# Designing a minibinder for a Paenibacillus phosphopantetheine-binding protein

Target, a phosphopantetheine-binding protein from Paenibacillus: MDKEMEIQVSIQEAIINLIGKSVNEQVDWNDPELFAKLDIDSATMIEFLLYLEEKLDISIRVEDMAPEDFINMRTLTECLLRLES

Starting binder: SEEEERRIFIRVFREAKEVIKEVRRGNDEAIEAFESFLKELFSPEAQEIAELFIEKLRKLKKR

Structure prediction before any mutation:
Amino acid sequence: MDKEMEIQVSIQEAIINLIGKSVNEQVDWNDPELFAKLDIDSATMIEFLLYLEEKLDISIRVEDMAPEDFINMRTLTECLLRLES
Amino acid sequence: SEEEERRIFIRVFREAKEVIKEVRRGNDEAIEAFESFLKELFSPEAQEIAELFIEKLRKLKKR
Repeated sequence: MDKEMEIQVSIQEAIINLIGKSVNEQVDWNDPELFAKLDIDSATMIEFLLYLEEKLDISIRVEDMAPEDFINMRTLTECLLRLES
Repeated sequence: SEEEERRIFIRVFREAKEVIKEVRRGNDEAIEAFESFLKELFSPEAQEIAELFIEKLRKLKKR
């Protein structure tokens, strides 16, 4: 499986698992306001990133991330690819 | 300020990583250690983030 695709699938699964009841599971993954519309609190965001770390077996250094990385699935995937390399 | 919130988020994230690992290994007492760590922080922002995250951790423990 392509690493980019693996990251994208992991992001989708993480979002579904964390917000499945609060978002009728109709998610536009590349919505330019995706993360804003999900209204994720800080604790859920931490859990989300930890889920990705474990599933993808990578180390996420949040100090190297910016708010612009959390727009939607596409922007976060690009960020994680940069952090991994 | 946004810079302080970011620094607090980073500190909490790093400590939370260890807590999650310990809870998954069956060490439920790691949640209490995390609470002690958060009480040593003197920022209201850190306490708000911590309280929300502790609630999420307790839901994980239930499994």

All structures and binding effects described here are computed predictions, not measurements.

## Helix 1 and its neighbors

Variant 1. What does R14→Y, in the binder's helix 1, do to the starting design?

Prediction: It ranks better and becomes the current lead. The starting design has no reliable placement on the target, whereas Y14 now lies against target V62 and E63 and hydrogen-bonds to E63. The ring may give this patch a firmer surface than flexible arginine does.

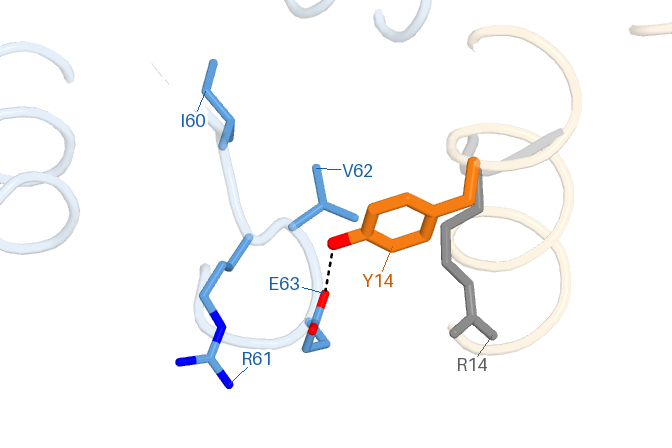
R14→Y near target V62 and E63, with the old side chain in gray, the new one in orange and target residues in blue. Each close-up shows one of several predicted models, with close polar atoms joined by dashes; the text follows the consensus of the predictions, so the two can differ.

Variant 2. How does the binder fare with R6→H/A16→S/F53→G, across helices 1 and 3?

Prediction: It scores below the current lead, and its position becomes uncertain. In the lead, R6 hydrogen-bonds to the backbone of target E63, A16 grazes target I46 and L50, and F53 covers target A43, I46 and E47. Histidine has less reach, serine adds polarity, and glycine removes a ring while favoring a looser helix. Any of these could contribute.

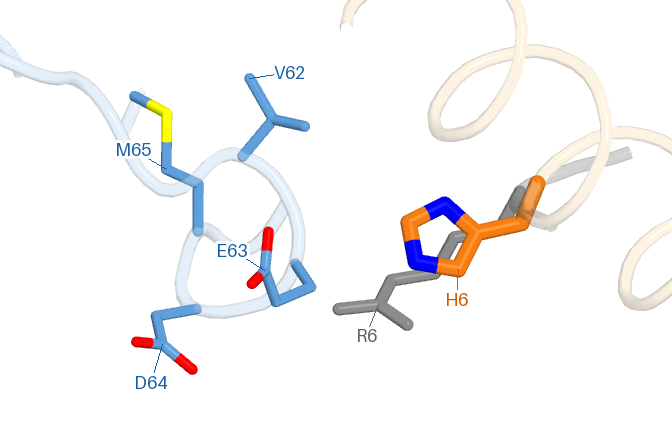
R6→H beside target V62, E63, D64 and M65.

Variant 3. What follows from F9→L in helix 1?

Prediction: This replacement is expected to hurt, and F9 stays. Its ring rests on target S42, M45, I46 and L49, while the leucine version has no dependable pose. Leucine is also hydrophobic, so the patch probably needs the breadth or shape of the ring.

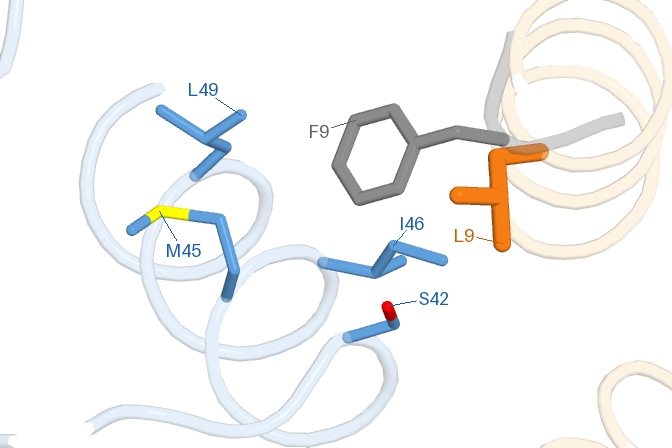
F9→L with target S42, M45, I46 and L49.

Variant 4. Does L52→I, in helix 3, make a difference?

Prediction: The variant ranks about level with the current lead and is not adopted. Both of these isomers touch target A43, so this small contact seems indifferent to where the side chain branches.

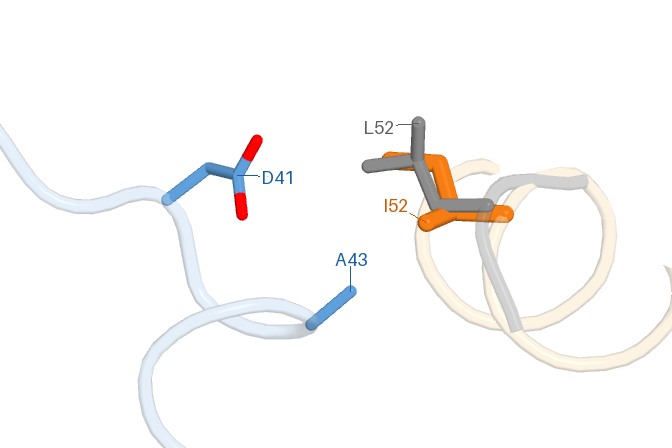
L52→I next to target D41 and A43.

Variant 5. What happens with F13→A, midway along helix 1?

Prediction: It ranks far worse and is dropped. F13 sits on target L49, L50 and V62, and with alanine the binder no longer docks convincingly. A methyl group presumably leaves much of that hydrophobic surface uncovered.

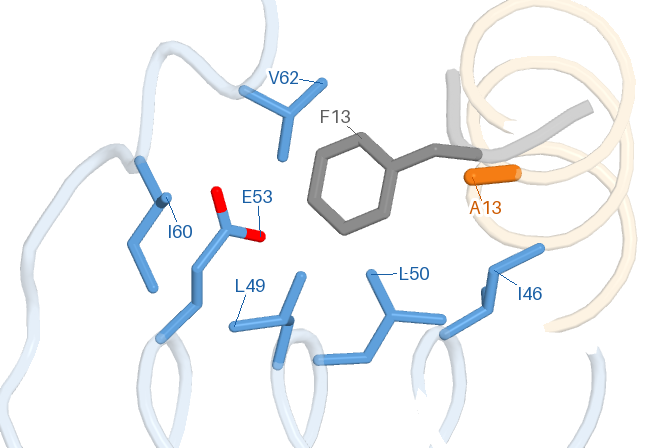
F13→A laid onto the earlier design's pose, with target I46, L49, L50, E53, I60 and V62.

## Position 17 and the helix 1–helix 3 face

Variant 6. How does K17→R/I49→L/F53→I compare with the current lead?

Prediction: It outperforms the lead in silico, and all three replacements carry forward. R17 keeps lysine's contact with target L50 and salt bridge to target E53, and adds a hydrogen bond to the backbone of target I60. In helix 3, L49 adds target I46 to its contacts with S42 and A43, while I53 holds target A43 and I46 but gives up E47. The binder's Y14 also gains a hydrogen bond to the backbone of target V62. This variant alone cannot apportion the credit.

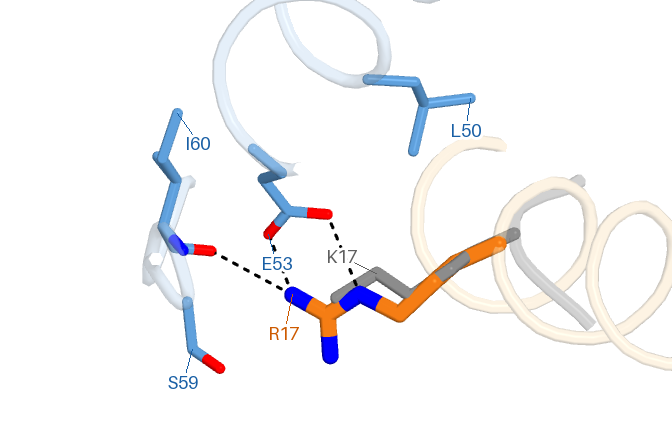
K17→R with target L50, E53, S59 and I60.

Variant 7. What is the effect of R17→I?

Prediction: The design scores far below the current lead, so arginine remains. No trustworthy pose emerges. Isoleucine might suit target L50, but it can supply neither the salt bridge to target E53 nor the hydrogen bond to target I60, suggesting that this site needs a long, charged side chain.

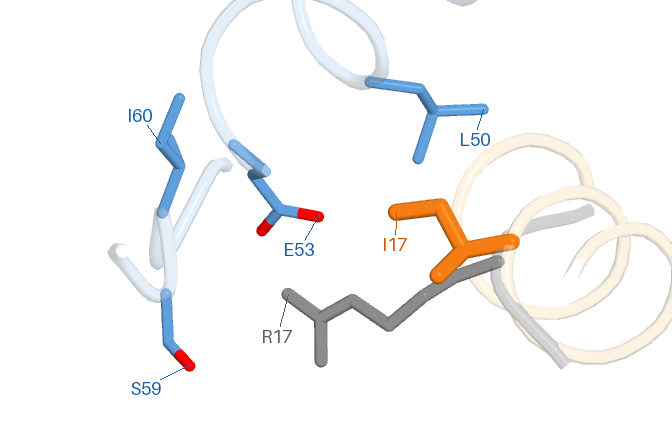
R17→I laid onto the earlier design's pose, near target L50, E53, S59 and I60.

Variant 8. Where does F9→R/V12→F/K56→N leave the binder?

Prediction: It ranks far worse, loses its defined placement and is set aside. Arginine puts a charge where F9 covers a largely hydrophobic target patch. Phenylalanine adds bulk where V12 already meets target I46. Short, neutral asparagine replaces K56, which hydrogen-bonds to target T44 and forms a salt bridge with target E47. Each is a plausible liability, though their shares are unknown.

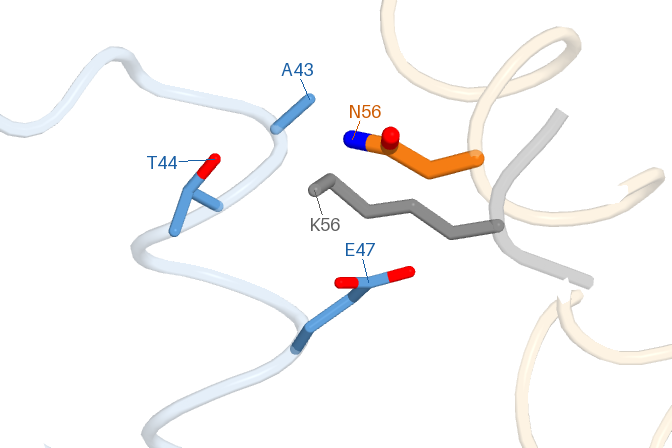
K56→N beside target A43, T44 and E47.

## Around the rim

Variant 9. What does K59→R, near the end of helix 3, do?

Prediction: It scores about the same, and the current lead keeps lysine. The positive charge is preserved, and neither side chain makes a lasting contact with the target here.

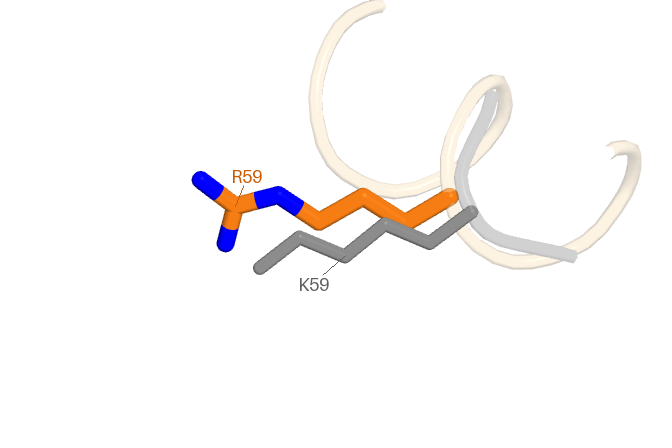
K59→R, with no target residue close enough to be drawn.

Variant 10. How does the binder respond to E2→R/R24→K/L52→E?

Prediction: Little change is expected, and the lead stands. Position 2 has no steady target partner with either charge, and K24 preserves the salt bridge that R24 makes to target E54. E52 still touches target A43 but brings a negative charge near target D41. Either that repulsion is mild or the other replacements offset it.

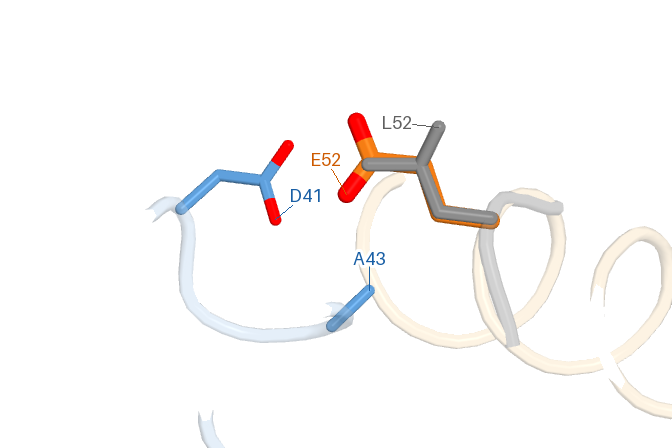
L52→E near target D41 and A43.

## The middle of helix 1

Variant 11. What comes of F13→L/Y14→H/L49→Y?

Prediction: The combination underperforms by a wide margin in silico and is discarded. Its binding pose is unresolved. Leucine shrinks the side chain spanning target I46, L49, L50, E53 and V62, and histidine shortens the one that hydrogen-bonds to target V62 and E63. Tyrosine may crowd the space beside target S42, A43 and I46. The loss cannot be pinned on any one of them.

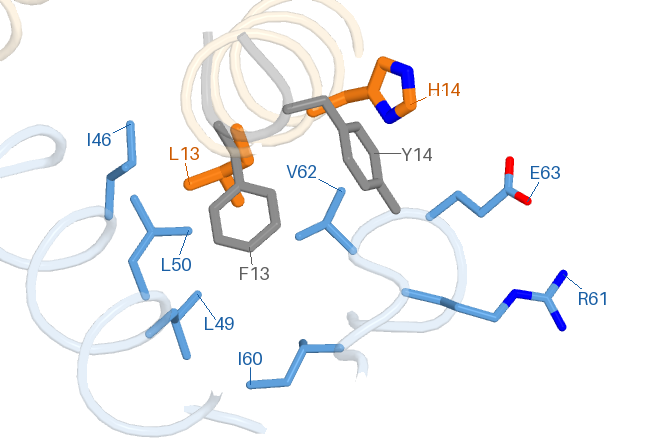
F13→L and Y14→H, with target residues including I46, L49, L50, V62 and E63.

Variant 12. What happens with R17→K on its own?

Prediction: It ranks worse, so R17 is retained. Lysine keeps the contact with target L50 and the salt bridge to target E53 but loses the hydrogen bond to the I60 backbone. The binder's F13 also loses touch with target E53, and Y14 loses its backbone bond to target V62. Arginine's longer, forked tip appears to offer something beyond charge, which suggests it contributes to the gain in variant 6.

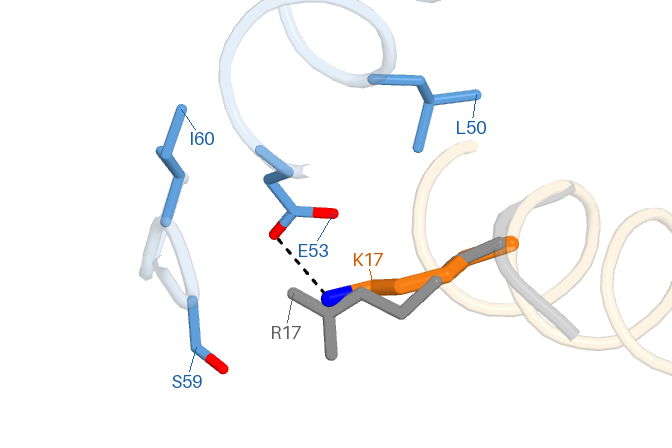
R17→K beside target L50, E53, S59 and I60.

## Helix 2 and the end of helix 3

Variant 13. How does A33→S/K59→R/K61→A rank?

Prediction: It scores above the current lead and takes its place, with all three replacements. R59 now forms a salt bridge with target E47, while position 33 in helix 2 and position 61 in helix 3 have no steady target contact before or after. K59→R alone makes no difference in variant 9, so the other replacements may matter indirectly, perhaps by shifting the helices. The contacts do not settle this.

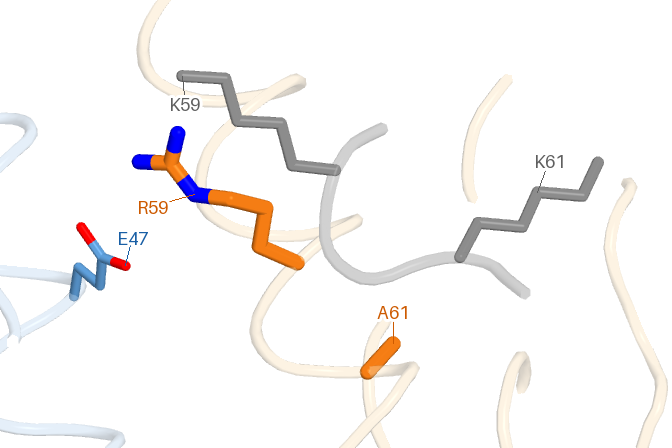
K59→R and K61→A, shown with target E47.

## Along helix 1

Variant 14. What does Y14→M do?

Prediction: It is expected to help, and this design becomes the current lead. Tyrosine packs against target V62 and E63 and hydrogen-bonds to both, whereas methionine only brushes E63. The contacts do not explain the gain. Methionine's preference for helices may play a part, and the tyrosine hydrogen bonds appear dispensable at this stage.

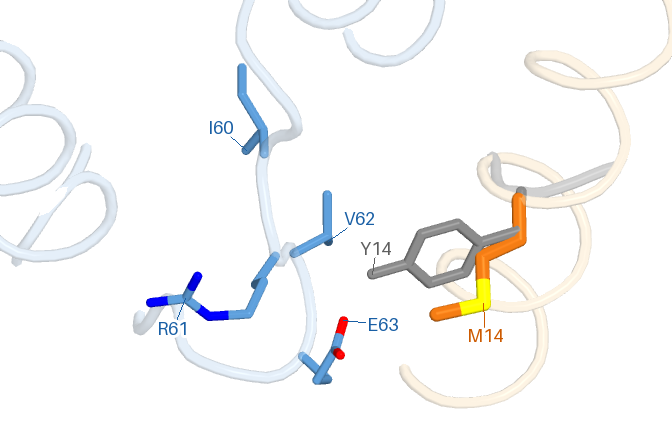
Y14→M near target I60, R61, V62 and E63.

Variant 15. How does F13→I fare?

Prediction: It ranks far worse, and F13 stays. The ring contacts target L49, L50, E53 and V62, but isoleucine reaches only I46 and V62. Elsewhere, the binder's L49 gains contact with target A43 and its I20 slips off target L50. Taken with the alanine result, this suggests that the site needs a broad ring that smaller hydrophobic groups cannot replace.

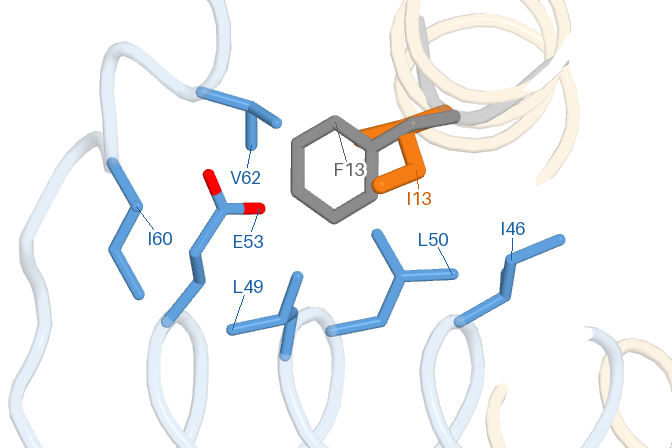
F13→I with target I46, L49, L50, E53, I60 and V62.

Variant 16. What is the effect of I20→L, further along helix 1?

Prediction: The variant scores far above the current lead and replaces it. I20 rests on target L50, while L20 lies against target E54. In helix 3, L60 gains contact with target E47, and K56 loses its hydrogen bond to target T44 and salt bridge to E47. Leucine branches farther from the backbone and suits helices better, which may let the binder settle differently. The contacts alone do not account for so large a gain.

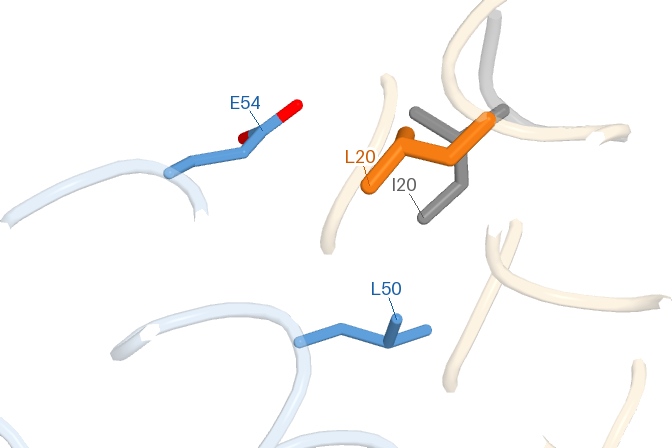
I20→L beside target L50 and E54.

Variant 17. What follows from M14→Y/R24→K/L52→M?

Prediction: It underperforms the current lead in silico and is not kept. Y14 restores the hydrogen bonds to target V62 and E63, K24 packs against target E54 and keeps the salt bridge, and M52 meets target A43 more fully. The binder's L20 gains contact with target L50 and K56 regains its salt bridge to target E47, though F13 loses contact with target I46. The result agrees with the preference for methionine in variant 14 but does not isolate it. A richer set of contacts need not rank higher.

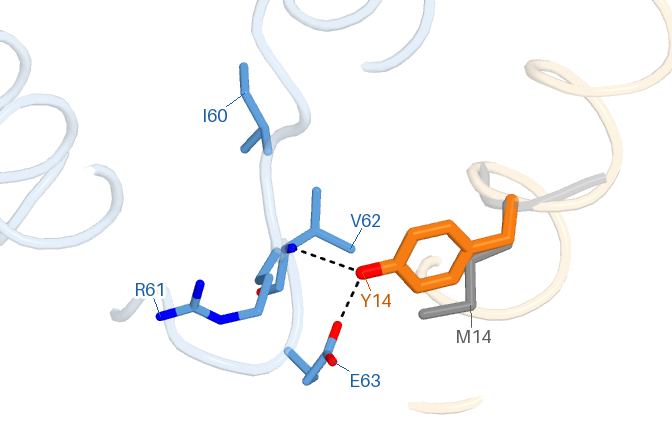
M14→Y with target I60, R61, V62 and E63.

## What this target wants from a binder

The best design is variant 16, which ranks far better than the start and has a confidently predicted interface. It carries R14→M/K17→R/I20→L/A33→S/I49→L/F53→I/K59→R/K61→A.

Its sequence is: SEEEERRIFIRVFMEAREVLKEVRRGNDEAIESFESFLKELFSPEAQELAELIIEKLRRLAKR

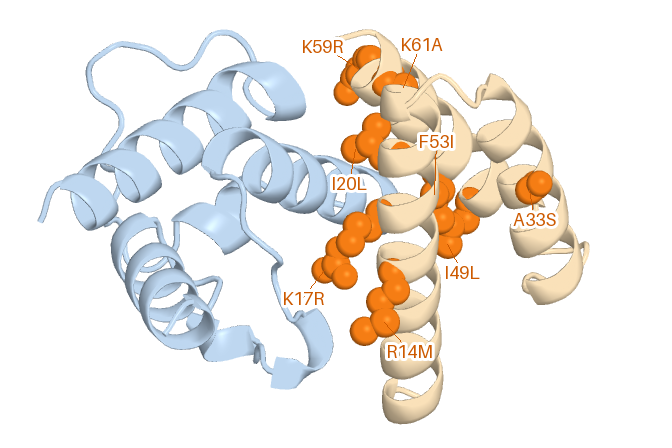
The whole final complex, with the target in pale blue, the binder in pale orange and side chains that differ from the start as orange spheres.

The predictions favor a hydrophobic center on helix 1, with phenylalanine at positions 9 and 13 covering target M45, I46, L49, L50 and V62. The binder's I10 and V12 flank these rings, while I53 and L60 in helix 3 extend the packing to target A43, I46, L50 and Y51. Leucine is strongly preferred to isoleucine at position 20, and methionine to tyrosine at position 14, though neither preference is fully explained by contacts.

Around that center, the predictions favor long, positive side chains facing the target's glutamates. Arginine suits position 17, where it reaches both target E53 and the I60 backbone. R24 pairs with target E54 and R59 with target E47, K56 lies across target A43, T44 and E47, and R6 hydrogen-bonds to the backbone of target E63 and M65. Not all of these are tested separately. Position 52 appears more tolerant.

The clearest things to avoid, by these predictions, are smaller side chains at binder positions 9 and 13, loss of arginine at position 17, and choosing a replacement only because it adds hydrogen bonds.